# Minibinder variants against a bacterial arsenate reductase

Target, bacterial arsenate reductase: MNVLFLCTGNSCRSVLAEATFNHLALAGWRAMSAGSHPAGYVHPRALALLAREGISTEGYFSKSWDGLPQTPDIVVTVCSNAAGETCPAWLGNVMRTHWGVDDPAHATGSDAEIDAAFVTAYQTLRARMKLFWRCR

Starting minibinder: MSEERKKELRQKAKEFLEKYPGDGIYGASFDNDDDAVEFFRSAQEVNKESGKNKSLIAVIKFPEKPGEKIILNVKIRQ

Computed backbone of the complex, before any changes:
């Protein structure tokens, strides 16, 4: 079973989701991530957070949804409709859902306040993944 | 969760599978996460007891706005 975490830039939220999902995944499940307009980098605070959580950062990079190595079975968009973002629309005939999360890359304030925004996004996505596993 | 609520959610799951006997993706809504999880566990149990061996895969759509419910989308395949 292949899950695609999708956002616009594939630099923060979708990478956090991909790496965390693969860290927690049951046998036979794998996550991918992509962007409709890839940023070309992974946000340094996202990488630092994953490392602090003991989650591997190897092999994660910002990439286009075009030319993915595998067709996803499930697509999960992670952009925030409540914040007025427009999520990329996956056109394939596939099961899809939406786990909207505010973009921590847009957070402002002290380093601690910005870091807290990244922690909040991660914890939200992790909690949703735990519920996903309870539905298995 | 109370045993009474579990019985309600199991009946809802039974009715859901009866309403949607064919392949497809079908939704159900809930006020909270625990109800959605119990509904799906009950649907898996009902499916096993029927002997039909359908594939059930579920994903949760989380509300983003006040007043929106949790939606569980269930893919059913023979």

However plausible they look, the structures and binding effects described here are computed predictions, not measurements.

## The binder's F62 loop and third strand

The first variant carries F62E, in a binder loop where the phenylalanine rests against target W99, R128 and L131. Benchmarked against the starting design, which serves as the baseline, it ranks about equally for predicted binding. E62 forms a salt bridge with target R128 but leaves W99 and L131, and binder I60 and E64 lose some hydrogen bonds. The new charge pair may offset those losses. F62 stays.

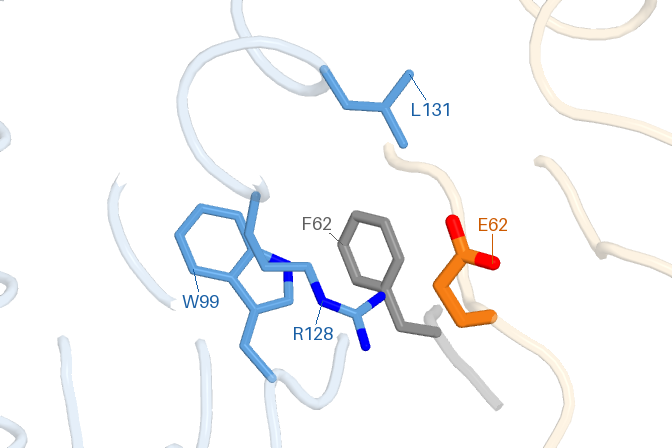
F62E beside target W99, R128 and L131, with the old side chain in gray, the new one in orange and target residues in blue. These views use one predicted model apiece and draw its polar contacts as dashes; some don't hold up in repeat predictions, and the text doesn't count them.

N73Y sits on the binder's third strand, where the asparagine only grazes target M95 and R96. For this variant, the predicted strength of binding grows. Y73 extends that light contact to target T97, and binder Q44 gains a hydrogen bond to the backbone of target R136. Tyrosine suits a β-strand and may cover the target's strand better, though such faint contacts are only a partial explanation. N73Y joins the baseline.

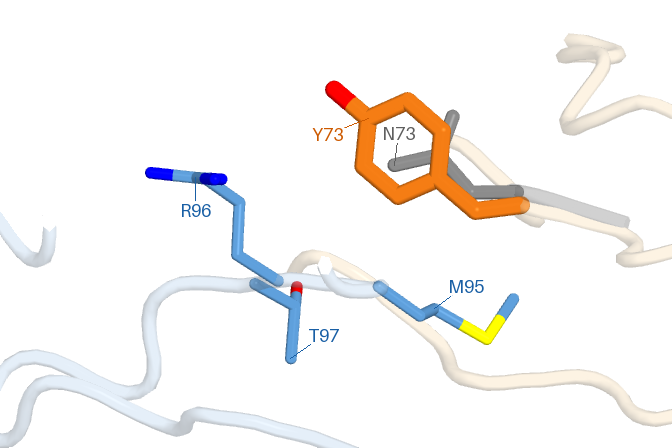
N73Y with target M95, R96 and T97.

Y73E replaces that tyrosine, which skims target M95, R96 and T97, with an acid. On assessment, the binder is predicted to underperform the baseline by a wide margin. E73 finds no lasting partner and the binder shifts on the target, separating binder I25 from target M95 and binder V59 from target F132. The backbone hydrogen bond from binder I60 to target W99 also goes. A charge here probably disturbs how the strands meet. Y73 is kept.

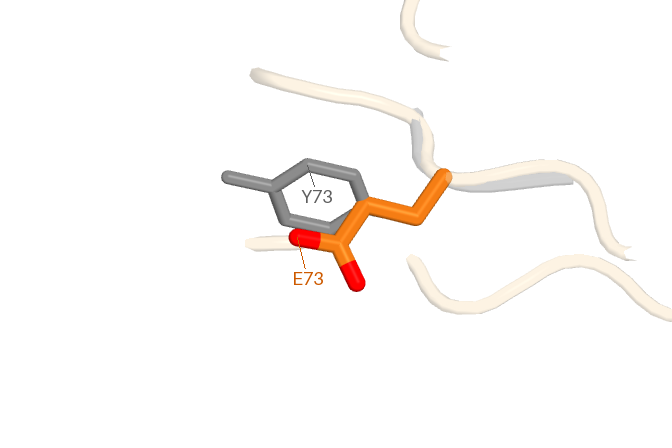
Y73E, with the old binder laid onto the new pose and no target residue near enough to draw.

V74I adds a methyl group to the next binder residue, which only brushes target M95. With V74I installed, the design is expected to be an equivalent binder. I74 remains just as marginal, although binder I60 picks up target L131. The position seems too peripheral for so small a change to matter, and V74 stays.

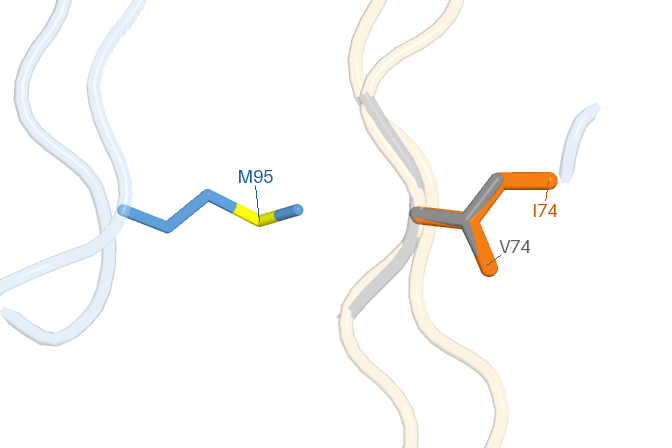
V74I near target M95.

## The binder's second strand and adjoining loop

E64Q removes the charge from a binder loop residue that hydrogen-bonds to target H98 and to both the side chain and backbone of target N81. Compared with the baseline, the variant ranks about level for predicted binding. Q64 lies against target H98 without those bonds, and binder V59 loses target I74. An uncharged polar group appears adequate, though the contacts do not explain why the lost bonds cost so little. E64 is retained.

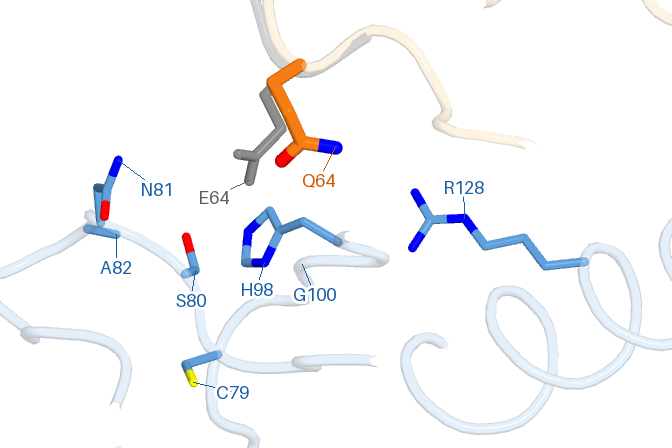
E64Q among target residues including S80, N81, A82 and H98.

A58E alters the binder's second strand, at an alanine whose backbone hydrogen-bonds to target R136. For this variant, the computed strength of binding shrinks sharply. E58 keeps that bond, adds a salt bridge to target R136 and meets target C135. Around it, however, binder Q44, V59 and I60 lose their respective contacts with target R136, F132 and C135. The longer side chain probably crowds a close fit, at a cost the salt bridge cannot repay. A58 stays.

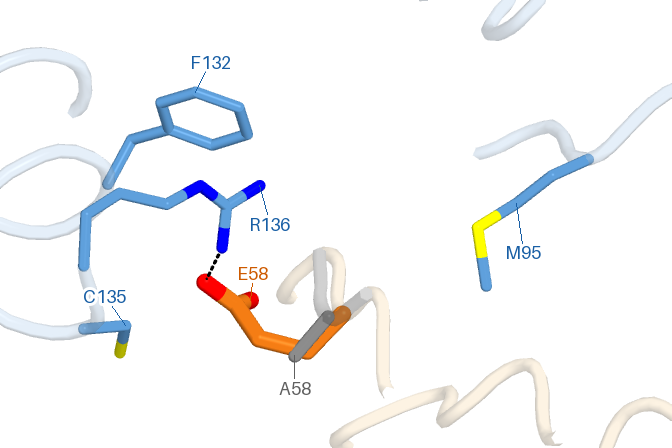
A58E with target M95, F132, C135 and R136.

K61Y lies further along the strand, where the lysine makes only glancing contact with target T97 and H98. When assessed, the binder is predicted to perform like the baseline. Y61 settles against target H98 and nothing else changes, which suggests that added contact at this spot is worth little. The mutation is not carried forward.

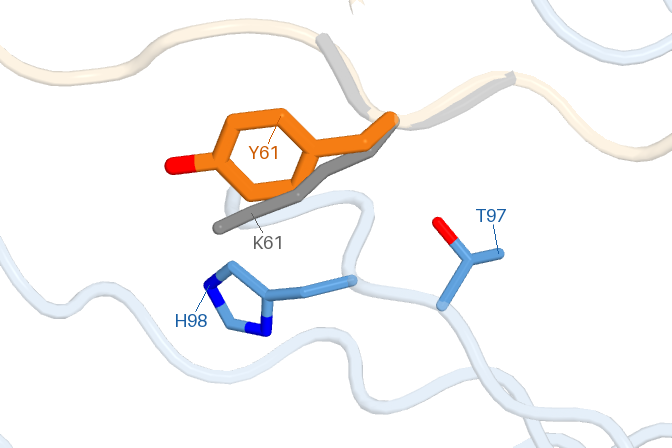
K61Y beside target T97 and H98.

A58F places an aromatic ring at the alanine whose backbone bonds to target R136. With A58F in place, the design is expected to be a far inferior binder. F58 presses against target F132, C135 and R136, and binder I60 reaches target L131, but the hydrogen bonds from binder positions 58 and 44 to target R136 disappear. Since an acid and a hydrophobic ring both fare badly, size is the likely problem. The baseline keeps A58.

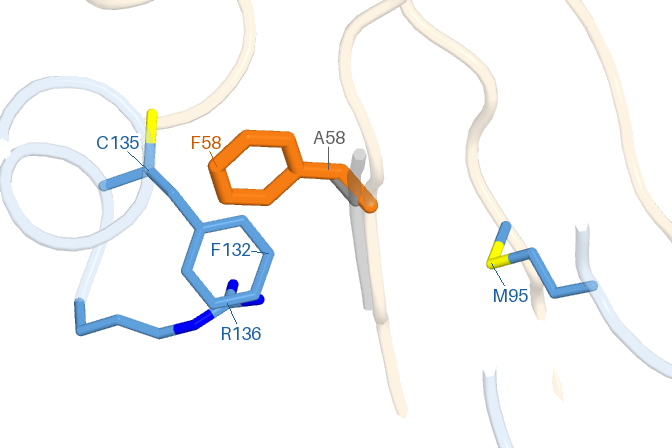
A58F with target M95, F132, C135 and R136.

## The binder's second helix and the target's M95 patch

V37F enlarges a residue on the binder's second helix that leans on target R134. Benchmarked against the baseline, the variant ranks lower for predicted binding. F37 spreads across target L131, R134 and C135, while binder Q44 loses its bond to the backbone of target R136. The ring may be too bulky for the space between the binder and target helices. V37 stays.

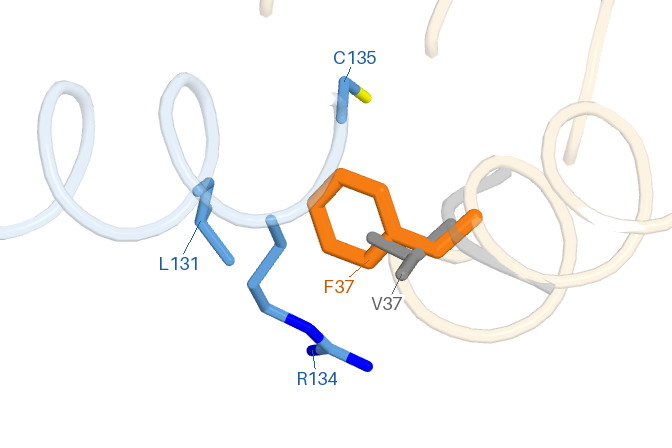
V37F facing target L131, R134 and C135.

Q44V, on the same helix, removes the glutamine that hydrogen-bonds to the backbone of target R136. For this variant, the modelled strength of binding persists. V44 has no stable contact with the target and binder I60 leaves target C135, but binder R41 gains a hydrogen bond to the backbone of target R134. That bond may compensate, or the original may contribute little. Q44 is kept.

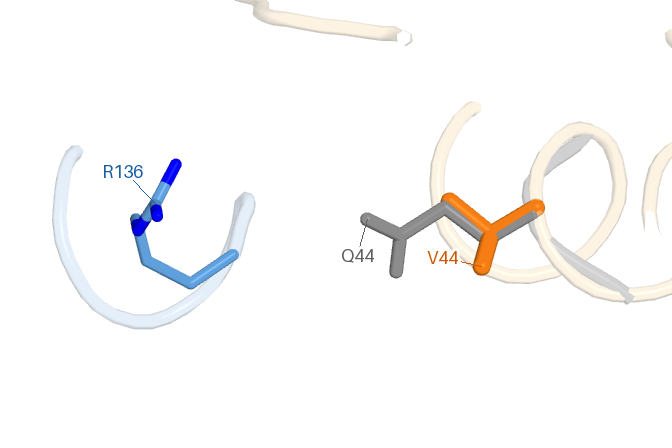
Q44V near target R136.

I57L moves the branch point of a side chain on the binder's second strand that contacts target M1. On assessment, the binder is predicted to outperform the baseline. L57 holds on to M1 and also reaches target I74 and M95, although binder V59 loses target F132. Leucine and isoleucine are the same size, so the gain probably reflects a shape better matched to this hydrophobic patch. The baseline becomes I57L/N73Y.

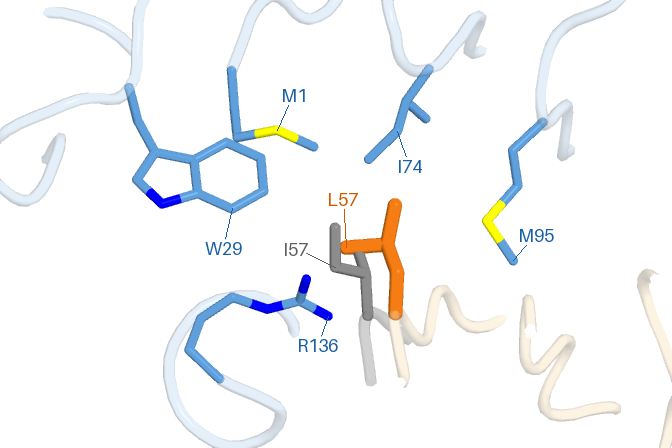
I57L with target M1, W29, I74, M95 and R136.

V37M swaps the binder valine lying against target R134 for a longer, flexible side chain. With V37M installed, the design is expected to bind far more weakly. M37 adds target C135 and binder V59 regains target F132, while binder L57 loses target M1. These small changes do not explain so large a drop. Taken with V37F, the result suggests that compact valine fits here better than side chains with more reach. V37 remains.

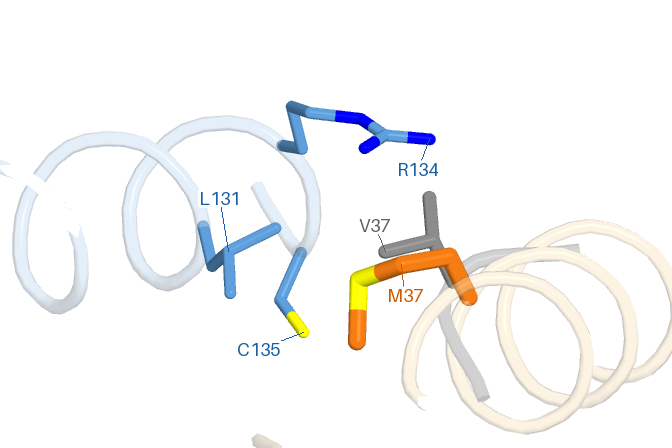
V37M facing target L131, R134 and C135.

K75W changes a lysine on the binder's third strand that lies along target M95. Set against the baseline, the variant ranks lower for predicted binding. W75 still meets M95, but binder L57 loses target M1 and M95, and binder A58 loses its backbone bond to target R136. New contacts from binder F40 to target R136 and from binder V59 to target F132 apparently do not compensate. The broad indole may push the neighboring strand out of position. K75 stays.

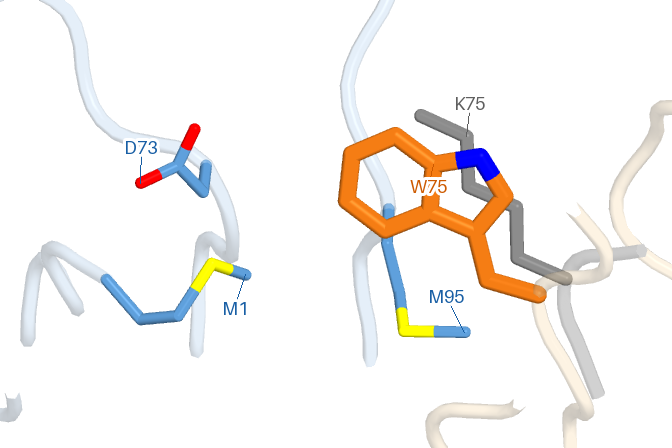
K75W with target M1, D73 and M95.

## Around the target's N81 and W99

E64L puts a hydrophobic side chain in the binder loop, where the glutamate now hydrogen-bonds to target N81 and H98 and to the backbone of target N81 and A82. For this variant, the predicted strength of binding shrinks greatly. L64 only grazes target H98, and binder V59 loses target I74. Unlike glutamine, leucine has no polar side-chain group, which probably makes it a poor match for this site. E64 is retained.

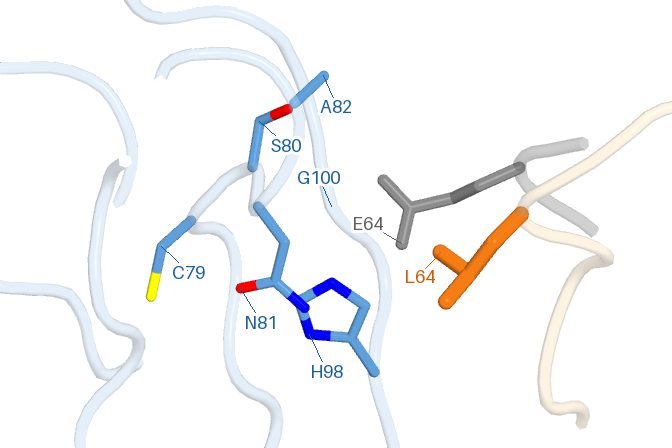
E64L among target C79, S80, N81, A82, H98 and G100.

E64D shortens the same glutamate, with its bonds to target N81, A82 and H98, while keeping the charge. Once assessed, the binder is predicted to perform much like the baseline. D64 hydrogen-bonds to the same residues and touches target S80, and binder F62 gains a backbone-to-backbone bond with target H98. The loop seems able to adjust to a shorter acid. The baseline is unchanged.

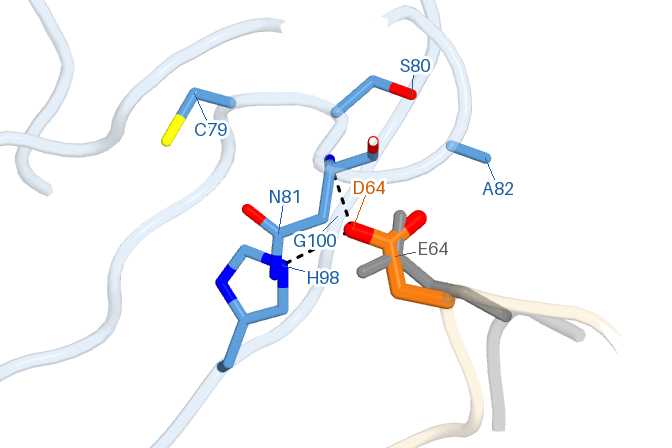
E64D among target C79, S80, N81, A82, H98 and G100.

I60P falls on the binder's second strand, where the isoleucine touches target C135 and its backbone hydrogen-bonds to target T97 and W99. With I60P installed, the design is expected to be a superior binder. P60 keeps those backbone bonds in the model and nestles against target W99, L131 and F132, while binder L57 gives up target M1 and I74. Proline often disrupts strands, but here its ring may fill a hydrophobic recess and stiffen the backbone in a useful shape. I60P joins the baseline.

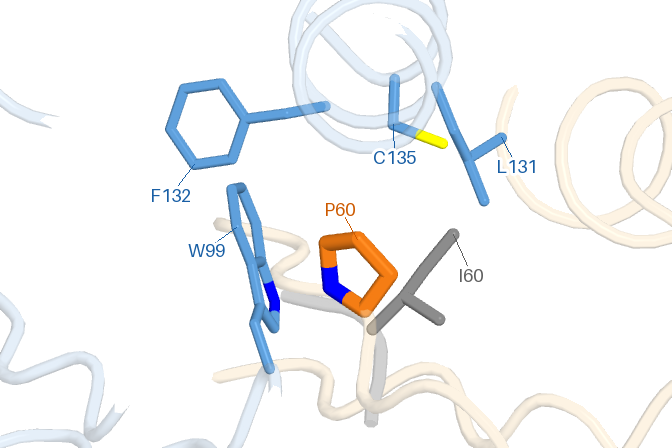
I60P with target W99, L131, F132 and C135.

## The whole interface

The best design overall is I57L/I60P/N73Y. It ranks far above the start for predicted binding, and its interface is modelled with confidence.

Final sequence: MSEERKKELRQKAKEFLEKYPGDGIYGASFDNDDDAVEFFRSAQEVNKESGKNKSLLAVPKFPEKPGEKIILYVKIRQ

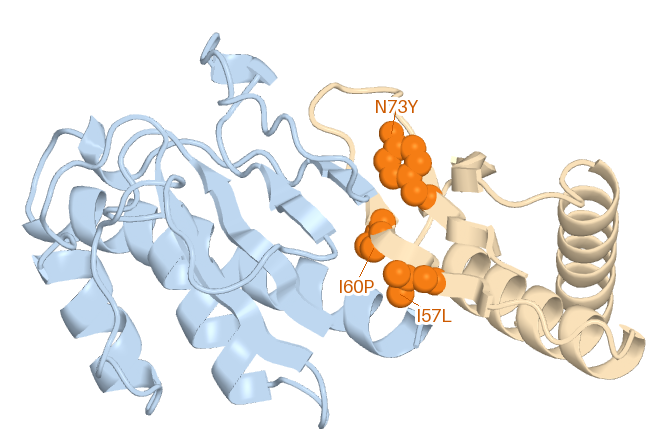
The final complex, with the target in pale blue, the binder in pale orange and the side chains that differ from the start as orange spheres.

The predictions favor a binder whose second strand combines backbone hydrogen bonds with closely fitted hydrophobic side chains. Leucine at 57 meets target W29 and M95, and a small alanine at 58 bonds through its backbone to target R136. Valine at 59 covers target I74, M95, T97 and F132, and proline at 60 fits against target W99, L131 and F132.

Around that strand, the models favor tyrosine at binder position 73, over target T97, and a compact valine at 37. Position 64 needs a polar side chain near target N81 and H98, with glutamate, aspartate and glutamine about equal. Binder I25 and K75 flank target M95, while binder D33, D34 and F40, which no variant probes, meet target L131, R134 and C135 respectively. Binder positions 44, 61, 62 and 74 tolerate the substitutions tried.

The predictions disfavor larger side chains at binder positions 37 and 58, tryptophan at 75, glutamate at 73 and leucine at 64. At 37 and 58, the larger residues touch more of the target yet rank lower, so a new contact is best judged together with what its neighbors lose.